Target, the LigA subunit domain of an alphaproteobacterial LigAB extradiol ring-cleavage dioxygenase: MTDYWLSKLLFDLQSPAKKAAWQADHDAVLRDYPLRPEIRTAVLDCDVAVLAAHVNAYLLRFYLSATGMKDDELMARLHALKPHDLKLGEDA

Starting antibody Fv: VH: DVQLQESGPGLVKPSQSLSLTCTVTGYSITSNLVWNWIRQFPGNKLEWMGYIDHNGDTYYNPSLKSRISITRDTSKNQFFLQLNSVTTEDTATYYCAIDDFIFEYWGQGTLVTVSA VL: DIVLTQSPTIMSVSPGEKVTLTCSASSSVSSALFYWYQQKPGSSPKVWIYSTSNLASGVPARFSGSGSGTSYSLTISSMEAEDAASYFCLQITQFPLTFGGGTKLELK

Predicted complex (target, then binder):
């Protein structure tokens, strides 16, 4: 089931103003987003595996970008989440 | 292998609705992926139209917001585009595409011409 | 919206020459969420370079990508006939997702 408030938080983090507020004080931002306790913990701990069960890939990428995660770490974290059942181009 | 195939009428009259189907094989549309519609105008310009995700949630390009609807039928493993009140400016090749966290797969595309 | 500008619209290049295609953004883009697509006539676009500098599977080593912030480039160290195609940049830093207008790379 979609977690409405988690999705809304992550959607809002695509904006520069919200990113800056998030980086300054997570708790202040979270006051406007009544997350379930386990989801709130996953957000604060950057628990990507838990978050990926609740939000789509675009929202997850917005969140990870807002954390200041470096490109190679971002790709590695996303790569580790998805089994490679899909064939990509000509790689087998 | 994952395959996406667009289908629908290739000719639509102005003021009518454009309706397209993306048929997905090799992967379930309820998988944790994002299912997109993208169009390419004459002259090659690409426009992202919107998505439906694995939960059935949608987000649309604001330029199309009042005219666009993306839906799905999970029992048929299909998702759909409806674009209302079309004009000749909507003539384009329409693609469905998926995002697998890392990469995006595209269908072959289908040309839709809007003409009186 | 983040506007991606690619210039020139058409580029003609002799075999063996170095090619540099550019894409500039109207505001800062995350390099992790910036892509290049290649499209040949009659085919759909294909992811060519992902996250600014990573070559998609099957892409020849003569291709490279670089950039950050508002300025990105795709480079071909030595032009080959099979490289003639249209190249598009894409950002997914924020909605709406936006493509550049494309550069058609021609052999000549």
């Amino acid at each position: 089931m979609t977690d409405y408030w988690l999705s809304k938080l992550l959607f809002d983090l695509q904006s520069p103003a919200k990113k800056a507020a998030w980086q300054a004080d997570h708790d202040a931002v979270l006051r406007d987003y009544p997350l379930r306790p386990e989801i709130r913990t996953a957000v604060l701990d950057c628990d990507v595996a838990v978050l990926a069960a609740h939000v789509n890939a675009y929202l997850l990428r917005f969140y990870l970008s807002a954390t200041g995660m470096k490109d190679d770490e971002l790709m590695a974290r996303l790569h580790a989440l998805k089994p490679h059942d899909l064939k990509l181009g000509e790689d087998a | 292998d994952v395959q996406l195939q667009e289908s629908g009428p290739g000719l639509v009259k102005p003021s009518q609705s454009l309706s397209l189907t993306c048929t997905v094989t090799g992967y379930s549309i309820t998988s944790n992926l994002v299912w997109n519609w993208i169009r390419q105008f004459p002259g090659n310009k690409l426009e992202w139209m919107g998505y439906i995700d694995h939960n059935g949630d949608t987000y649309y390009n604001p330029s199309l917001k009042s005219r666009i609807s993306i839906t799905r039928d999970t029992s048929k493993n299909q998702f759909f585009l409806q674009l209302n009140s079309v004009t000749t400016e909507d003539t384009a090749t329409y693609y469905c595409a998926i995002d697998d966290f890392i990469f995006e797969y595209w269908g072959q595309g289908t040309l839709v011409t809007v003409s009186a | 919206d983040i506007v991606l500008t690619q210039s020139p619209t058409i580029m003609s290049v002799s075999p063996g020459e170095k090619v540099t295609l550019t894409c500039s953004a109207s505001s800062s883009v995350s390099s992790a969420l910036f892509y290049w697509y290649q499209q040949k006539p009659g085919s759909s676009p294909k992811v060519w370079i992902y996250s600014t500098s990573n070559l998609a599977s099957g892409v020849p080593a003569r291709f490279s990508g670089s950039g950050s912030g508002t300025s990105y480039s795709l480079t071909i160290s030595s032009m080959e006939a099979e490289d003639a195609a249209s190249y598009f940049c894409l950002q997914i830093t924020q909605f709406p997702l936006t493509f550049g207008g494309g550069t058609k790379l021609e052999l000549k």

The site was mostly helical. Target Asn56, Tyr58 and Arg61 lay at its center, with Thr2, Phe11 and Gln14 to one side and the stretch from Asp71 to Leu88 to the other. Residues are numbered sequentially along each chain, not by an antibody scheme. All structures and binding changes described here were computed, and none was measured.

The first design changed heavy-chain Ile102 to Leu in CDR-H3, and the predicted call was a gain. Isoleucine had rested against target Met75 and His79, whereas leucine only grazed His79 and Lys82. Elsewhere, heavy-chain Leu33 reached target Pro83 and heavy-chain Asn55 reached target Met1. Losing the beta branch may have let the loop settle differently, since local contacts did not explain the gain. This design became the parent.

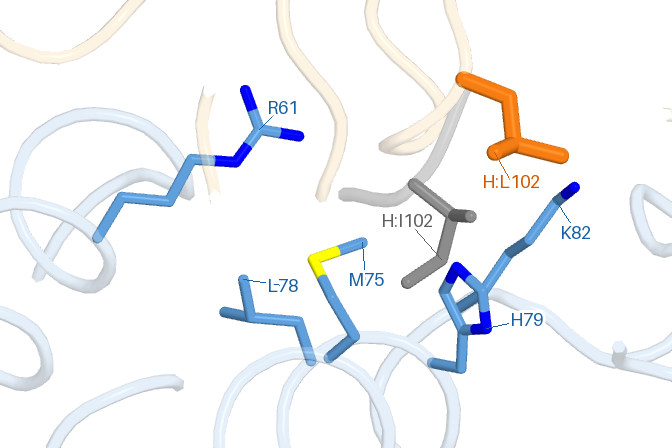
Heavy-chain Ile102 to Leu, with the old side chain gray, the new one orange, and target Arg61, Met75, Leu78, His79 and Lys82 blue. Each close-up shows one of several predicted models, with close polar atoms joined by dashes; the description keeps to bonds found in a majority of the models.

The binder with heavy-chain Phe101 to Ile and Leu102 to Pro was predicted to fall far short of the parent. Phe101 had lain among target Ala57, Arg61, Leu78, Leu81 and Lys82, and the mutant could not be placed reliably. Isoleucine may have underfilled that largely nonpolar patch, or proline may have distorted the loop; the two effects could not be separated.

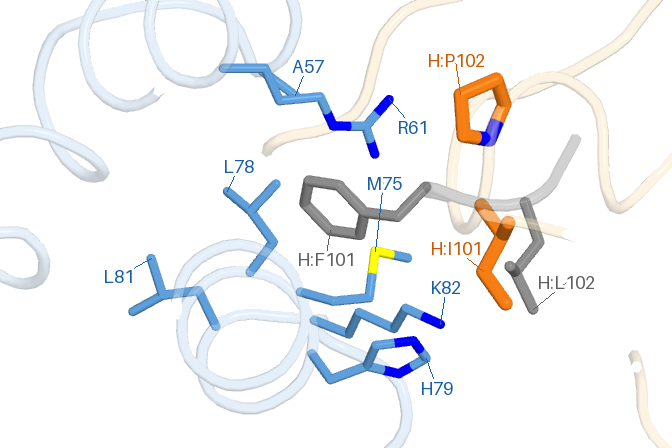
Heavy-chain Phe101 to Ile and Leu102 to Pro, with target Ala57, Arg61, Leu78, Leu81 and Lys82.

Taken together, heavy-chain Gly26 to Lys and Leu102 to Val appeared to disfavor predicted binding strongly. Position 26, in CDR-H1, made no lasting target contact as either residue. Val102 met target Leu88 instead of His79 and Lys82, suggesting a displaced CDR-H3, though neither mutation could be blamed alone.

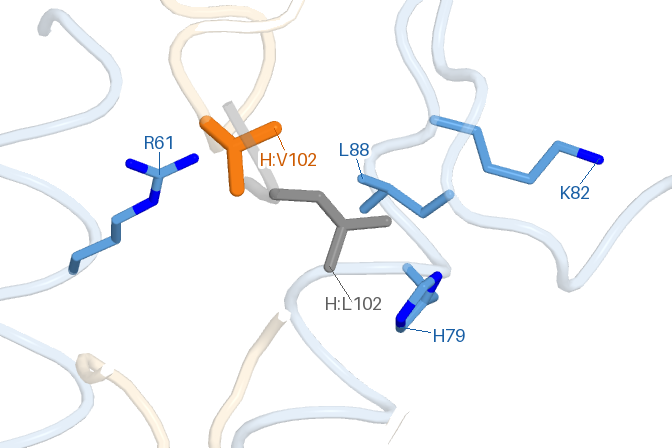
Heavy-chain Leu102 to Val, with target Arg61, His79, Lys82 and Leu88.

For heavy-chain Asp99 to Met, expected binding was much weaker than the parent's. This CDR-H3 aspartate had formed a salt bridge with target Arg61 and a hydrogen bond with Tyr58. Uncharged methionine could replace neither, which probably explains why no dependable pose emerged.

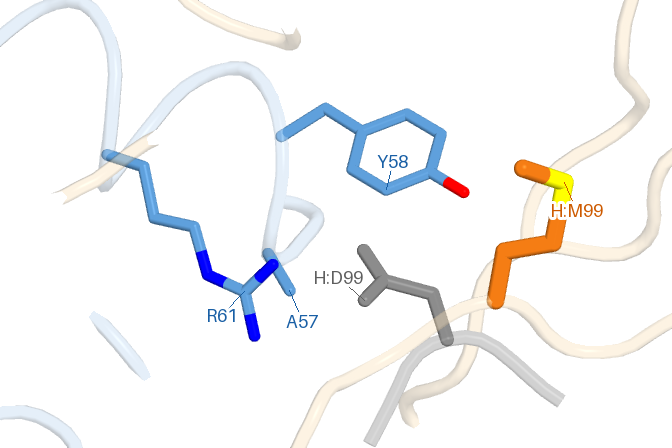
Heavy-chain Asp99 to Met, with target Ala57, Tyr58 and Arg61.

When heavy-chain Asn36 to Thr was introduced, modelled binding weakened sharply. The CDR-H1 asparagine had hydrogen-bonded to target Tyr58, and the mutant's placement was uncertain. Threonine is also polar, but may have been too short to reach the tyrosine.

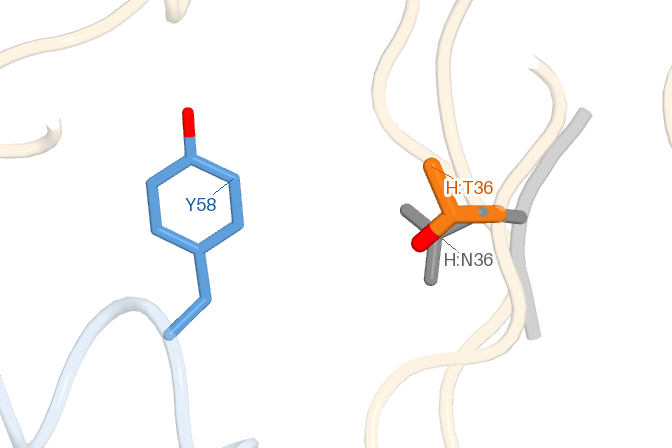
Heavy-chain Asn36 to Thr, with target Tyr58.

The heavy-chain Leu33 to Asn mutant was predicted to bind less avidly than the parent. Leucine had linked CDR-H1 to target Pro83 and Leu86, while asparagine merely brushed Lys82. Heavy-chain Val2 and Tyr27 also lost contacts with the target's tail. A polar amide seemed a poor partner for that nonpolar surface.

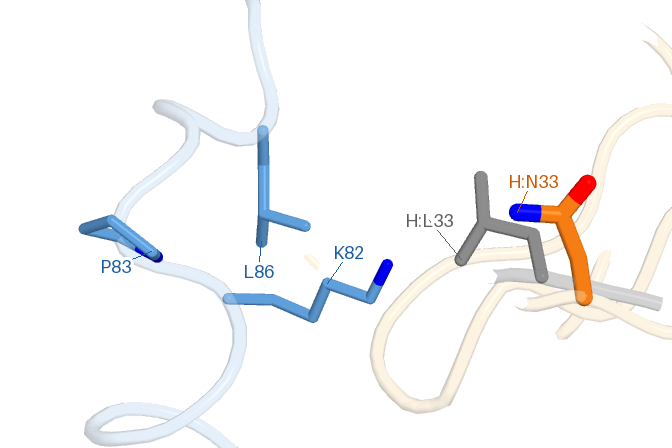
Heavy-chain Leu33 to Asn, with target Lys82, Pro83 and Leu86.

The predicted call for heavy-chain Asn32 to Trp, in CDR-H1, was a loss. Tryptophan kept the hydrogen bond to the backbone of target Ala52, added one to the Val55 backbone, and spread over Ala52, Asn56, Ala57, Leu60 and Leu81. However, heavy-chain Tyr27 lost its bond to target Asp85, and heavy-chain Asn55 left target Met1. The bulky ring may have won local contact by shifting the rest of the interface.

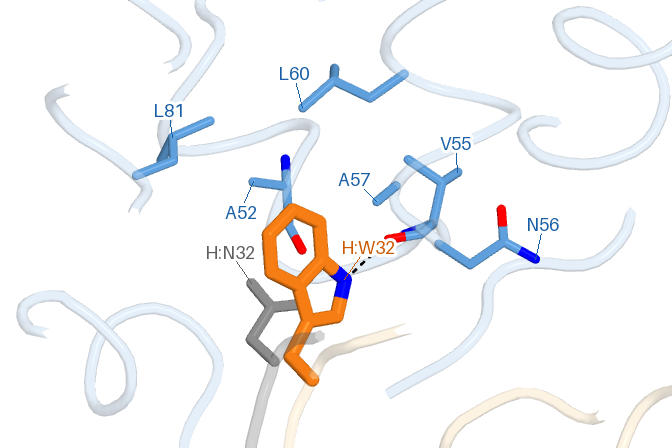
Heavy-chain Asn32 to Trp, with target Ala52, Val55, Asn56, Ala57, Leu60 and Leu81.

The binder with light-chain Ala32 to Ser and Phe95 to Trp badly underperformed the parent in the prediction. Ala32, in CDR-L1, had sat against target Asp71 and Leu74. Phe95, in CDR-L3, had nestled among target Phe11, Gln14, Tyr58 and Phe62. The mutant had no trustworthy pose. Crowding of that aromatic cluster was plausible, but so was a cost from the more polar serine.

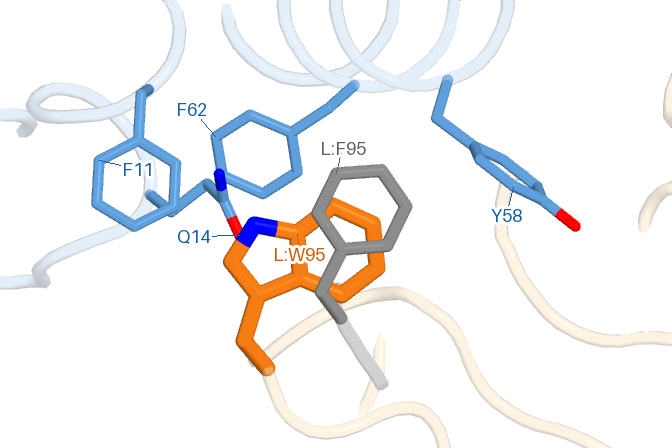
Light-chain Phe95 to Trp, with target Phe11, Gln14, Tyr58 and Phe62.

On its own, heavy-chain Phe101 to Trp appeared to favor predicted binding. Tryptophan kept target Ala57 and Leu81, traded Leu78 and Lys82 for Ala52, Asn56 and Leu60, and hydrogen-bonded to Arg61 through its backbone. A few peripheral contacts were lost. This was much the same patch that heavy-chain Trp32 had reached, so it apparently suited a large ring better when that ring came from CDR-H3. The design became the parent, carrying Trp101 and Leu102.

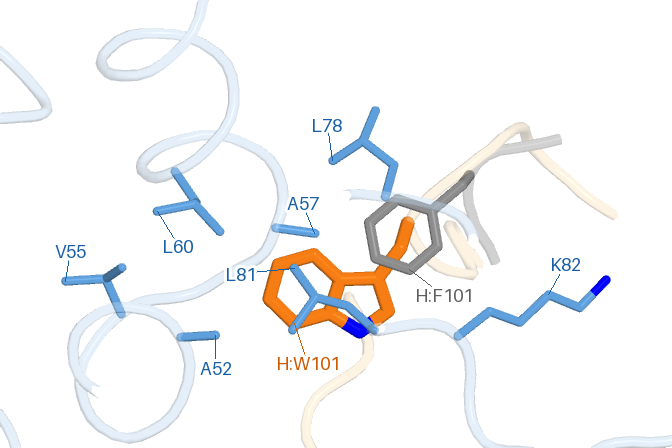
Heavy-chain Phe101 to Trp, with target Ala52, Ala57, Leu60, Leu78, Leu81 and Lys82.

For heavy-chain Tyr59 to Phe, in CDR-H2, binding was expected to be far weaker than the parent's. Both rings touched target Phe11, but heavy-chain Val34 lost target Ala57, and heavy-chain Val2 and Asp100 lost target Leu88. The hydroxyl seemed to matter, although it had shown no target hydrogen bond to explain why.

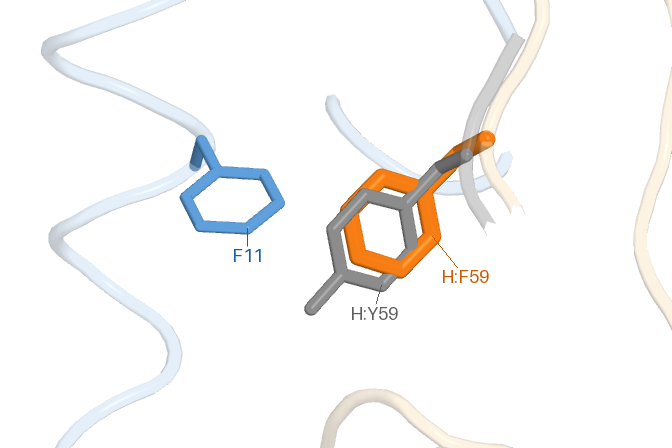
Heavy-chain Tyr59 to Phe, with target Phe11.

With heavy-chain Glu104 to Gly, modelled binding dropped steeply. The glutamate's hydrogen bond to target Tyr58 disappeared, as did the contact between heavy-chain Val2 and target Leu88. Removing the whole side chain may also have left CDR-H3 too flexible.

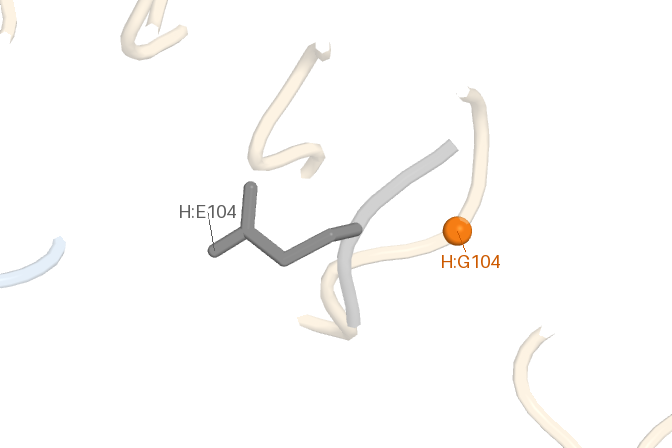
Heavy-chain Glu104 to Gly, with the old binder laid onto the new pose and no target residue near enough to draw.

The heavy-chain Tyr59 to Ala mutant was expected to bind much less avidly than the parent. Alanine no longer reached target Phe11, and heavy-chain Val2 and Tyr27 lost contacts with the target's tail, despite gains elsewhere. Since phenylalanine had also fared poorly, the position appeared to need the complete tyrosine.

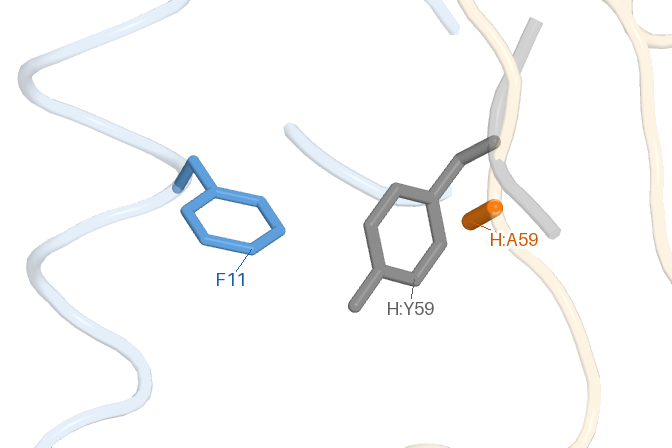
Heavy-chain Tyr59 to Ala, with target Phe11.

The predicted call for heavy-chain Phe103 to Tyr with Glu104 to Leu was a gain. Position 103 only skimmed target Lys82 before and after, and Leu104 gave up the hydrogen bond to target Tyr58 for a faint contact. Heavy-chain Asp99 picked up a bond to Tyr58, and the backbone of light-chain Ala32 bonded to target Asp71. The glutamate's bond was thus dispensable here, suggesting that glycine had suffered from lacking bulk or rigidity. Neither mutation could be credited alone, and both entered the parent.

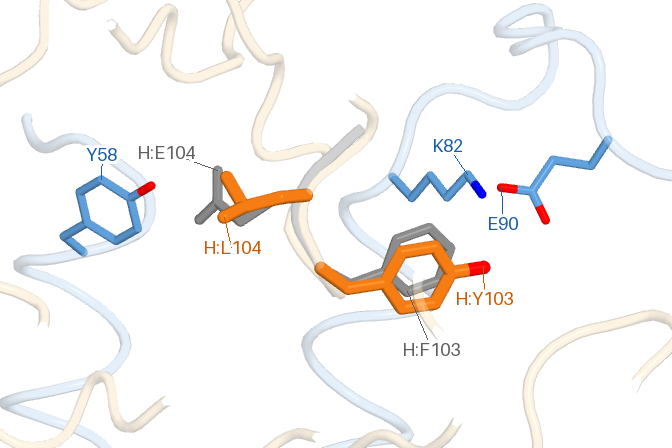
Heavy-chain Phe103 to Tyr and Glu104 to Leu, with target Tyr58, Lys82 and Glu90.

The binder with heavy-chain Asp53 to Gln was predicted to underperform the parent. Glutamine preserved this CDR-H2 position's hydrogen bond and packing with target Asn56, but heavy-chain Asn55 and Asp57 lost contacts with target Met1 and Thr2, respectively. The longer side chain may have nudged the loop away from the target's N terminus.

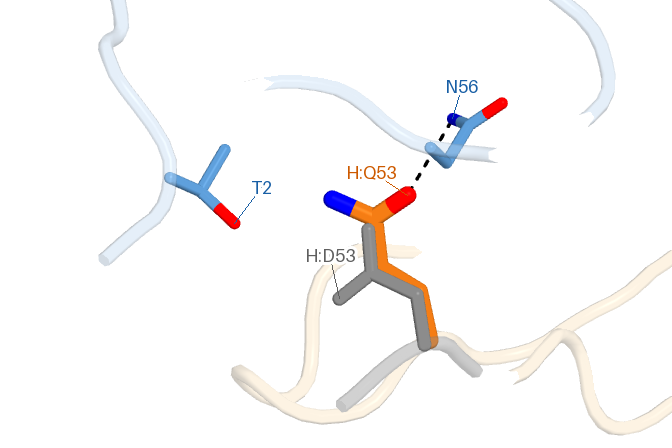
Heavy-chain Asp53 to Gln, with target Thr2 and Asn56.

By itself, light-chain Ile92 to Gly appeared roughly neutral for predicted binding. This CDR-L3 isoleucine had leaned on target Tyr58, whereas glycine only just reached Phe62. Heavy-chain Asp99 lost its bond to Tyr58 while heavy-chain Trp101 regained target Asn56, so the changes may have offset each other. The parent was kept.

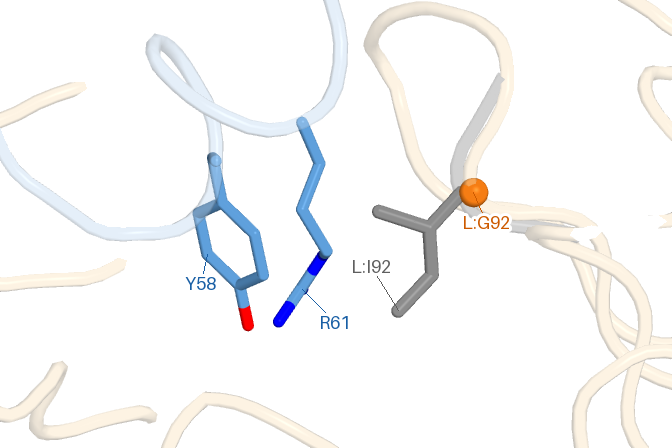
Light-chain Ile92 to Gly, with target Tyr58 and Arg61.

The best design carried heavy-chain Phe101 to Trp, Ile102 to Leu, Phe103 to Tyr and Glu104 to Leu. It had a confidently modelled interface and was predicted to bind far better than the start.

Final Fv: VH: DVQLQESGPGLVKPSQSLSLTCTVTGYSITSNLVWNWIRQFPGNKLEWMGYIDHNGDTYYNPSLKSRISITRDTSKNQFFLQLNSVTTEDTATYYCAIDDWLYLYWGQGTLVTVSA VL: DIVLTQSPTIMSVSPGEKVTLTCSASSSVSSALFYWYQQKPGSSPKVWIYSTSNLASGVPARFSGSGSGTSYSLTISSMEAEDAASYFCLQITQFPLTFGGGTKLELK

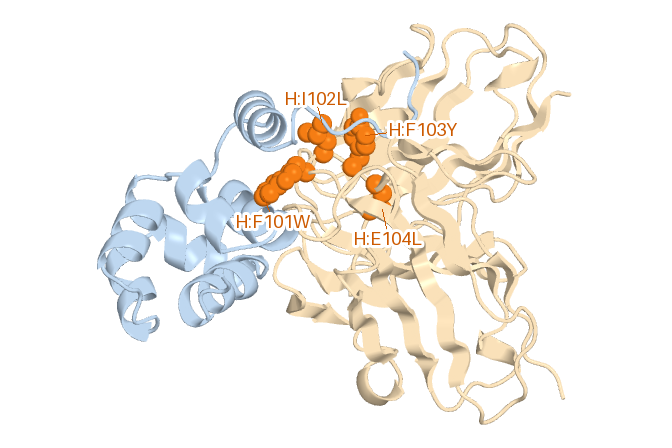
The final complex, with the target pale blue, the binder pale orange, and side chains that differ from the start as orange spheres.

The predictions favored short polar partners at the center of the site: heavy-chain Asp99 for target Arg61 and Tyr58, Asn36 for Tyr58, and Asp53 for Asn56. Around them, they favored a large aromatic at heavy-chain 101 against target Ala57, Leu60 and Leu81, leucine at heavy-chain 33 against target Pro83 and Leu86, and tyrosine at heavy-chain 59 against target Phe11. CDR-H3 did best with Leu102 and the Tyr103–Leu104 pair. Light-chain Ala32 and Phe95 were best retained, though tested only together, while light-chain 92 tolerated losing its side chain. The predictions argued against altering the central polar residues, adding bulk at heavy-chain 32 or placing glycine at heavy-chain 104, and, less certainly, against proline or valine at heavy-chain 102.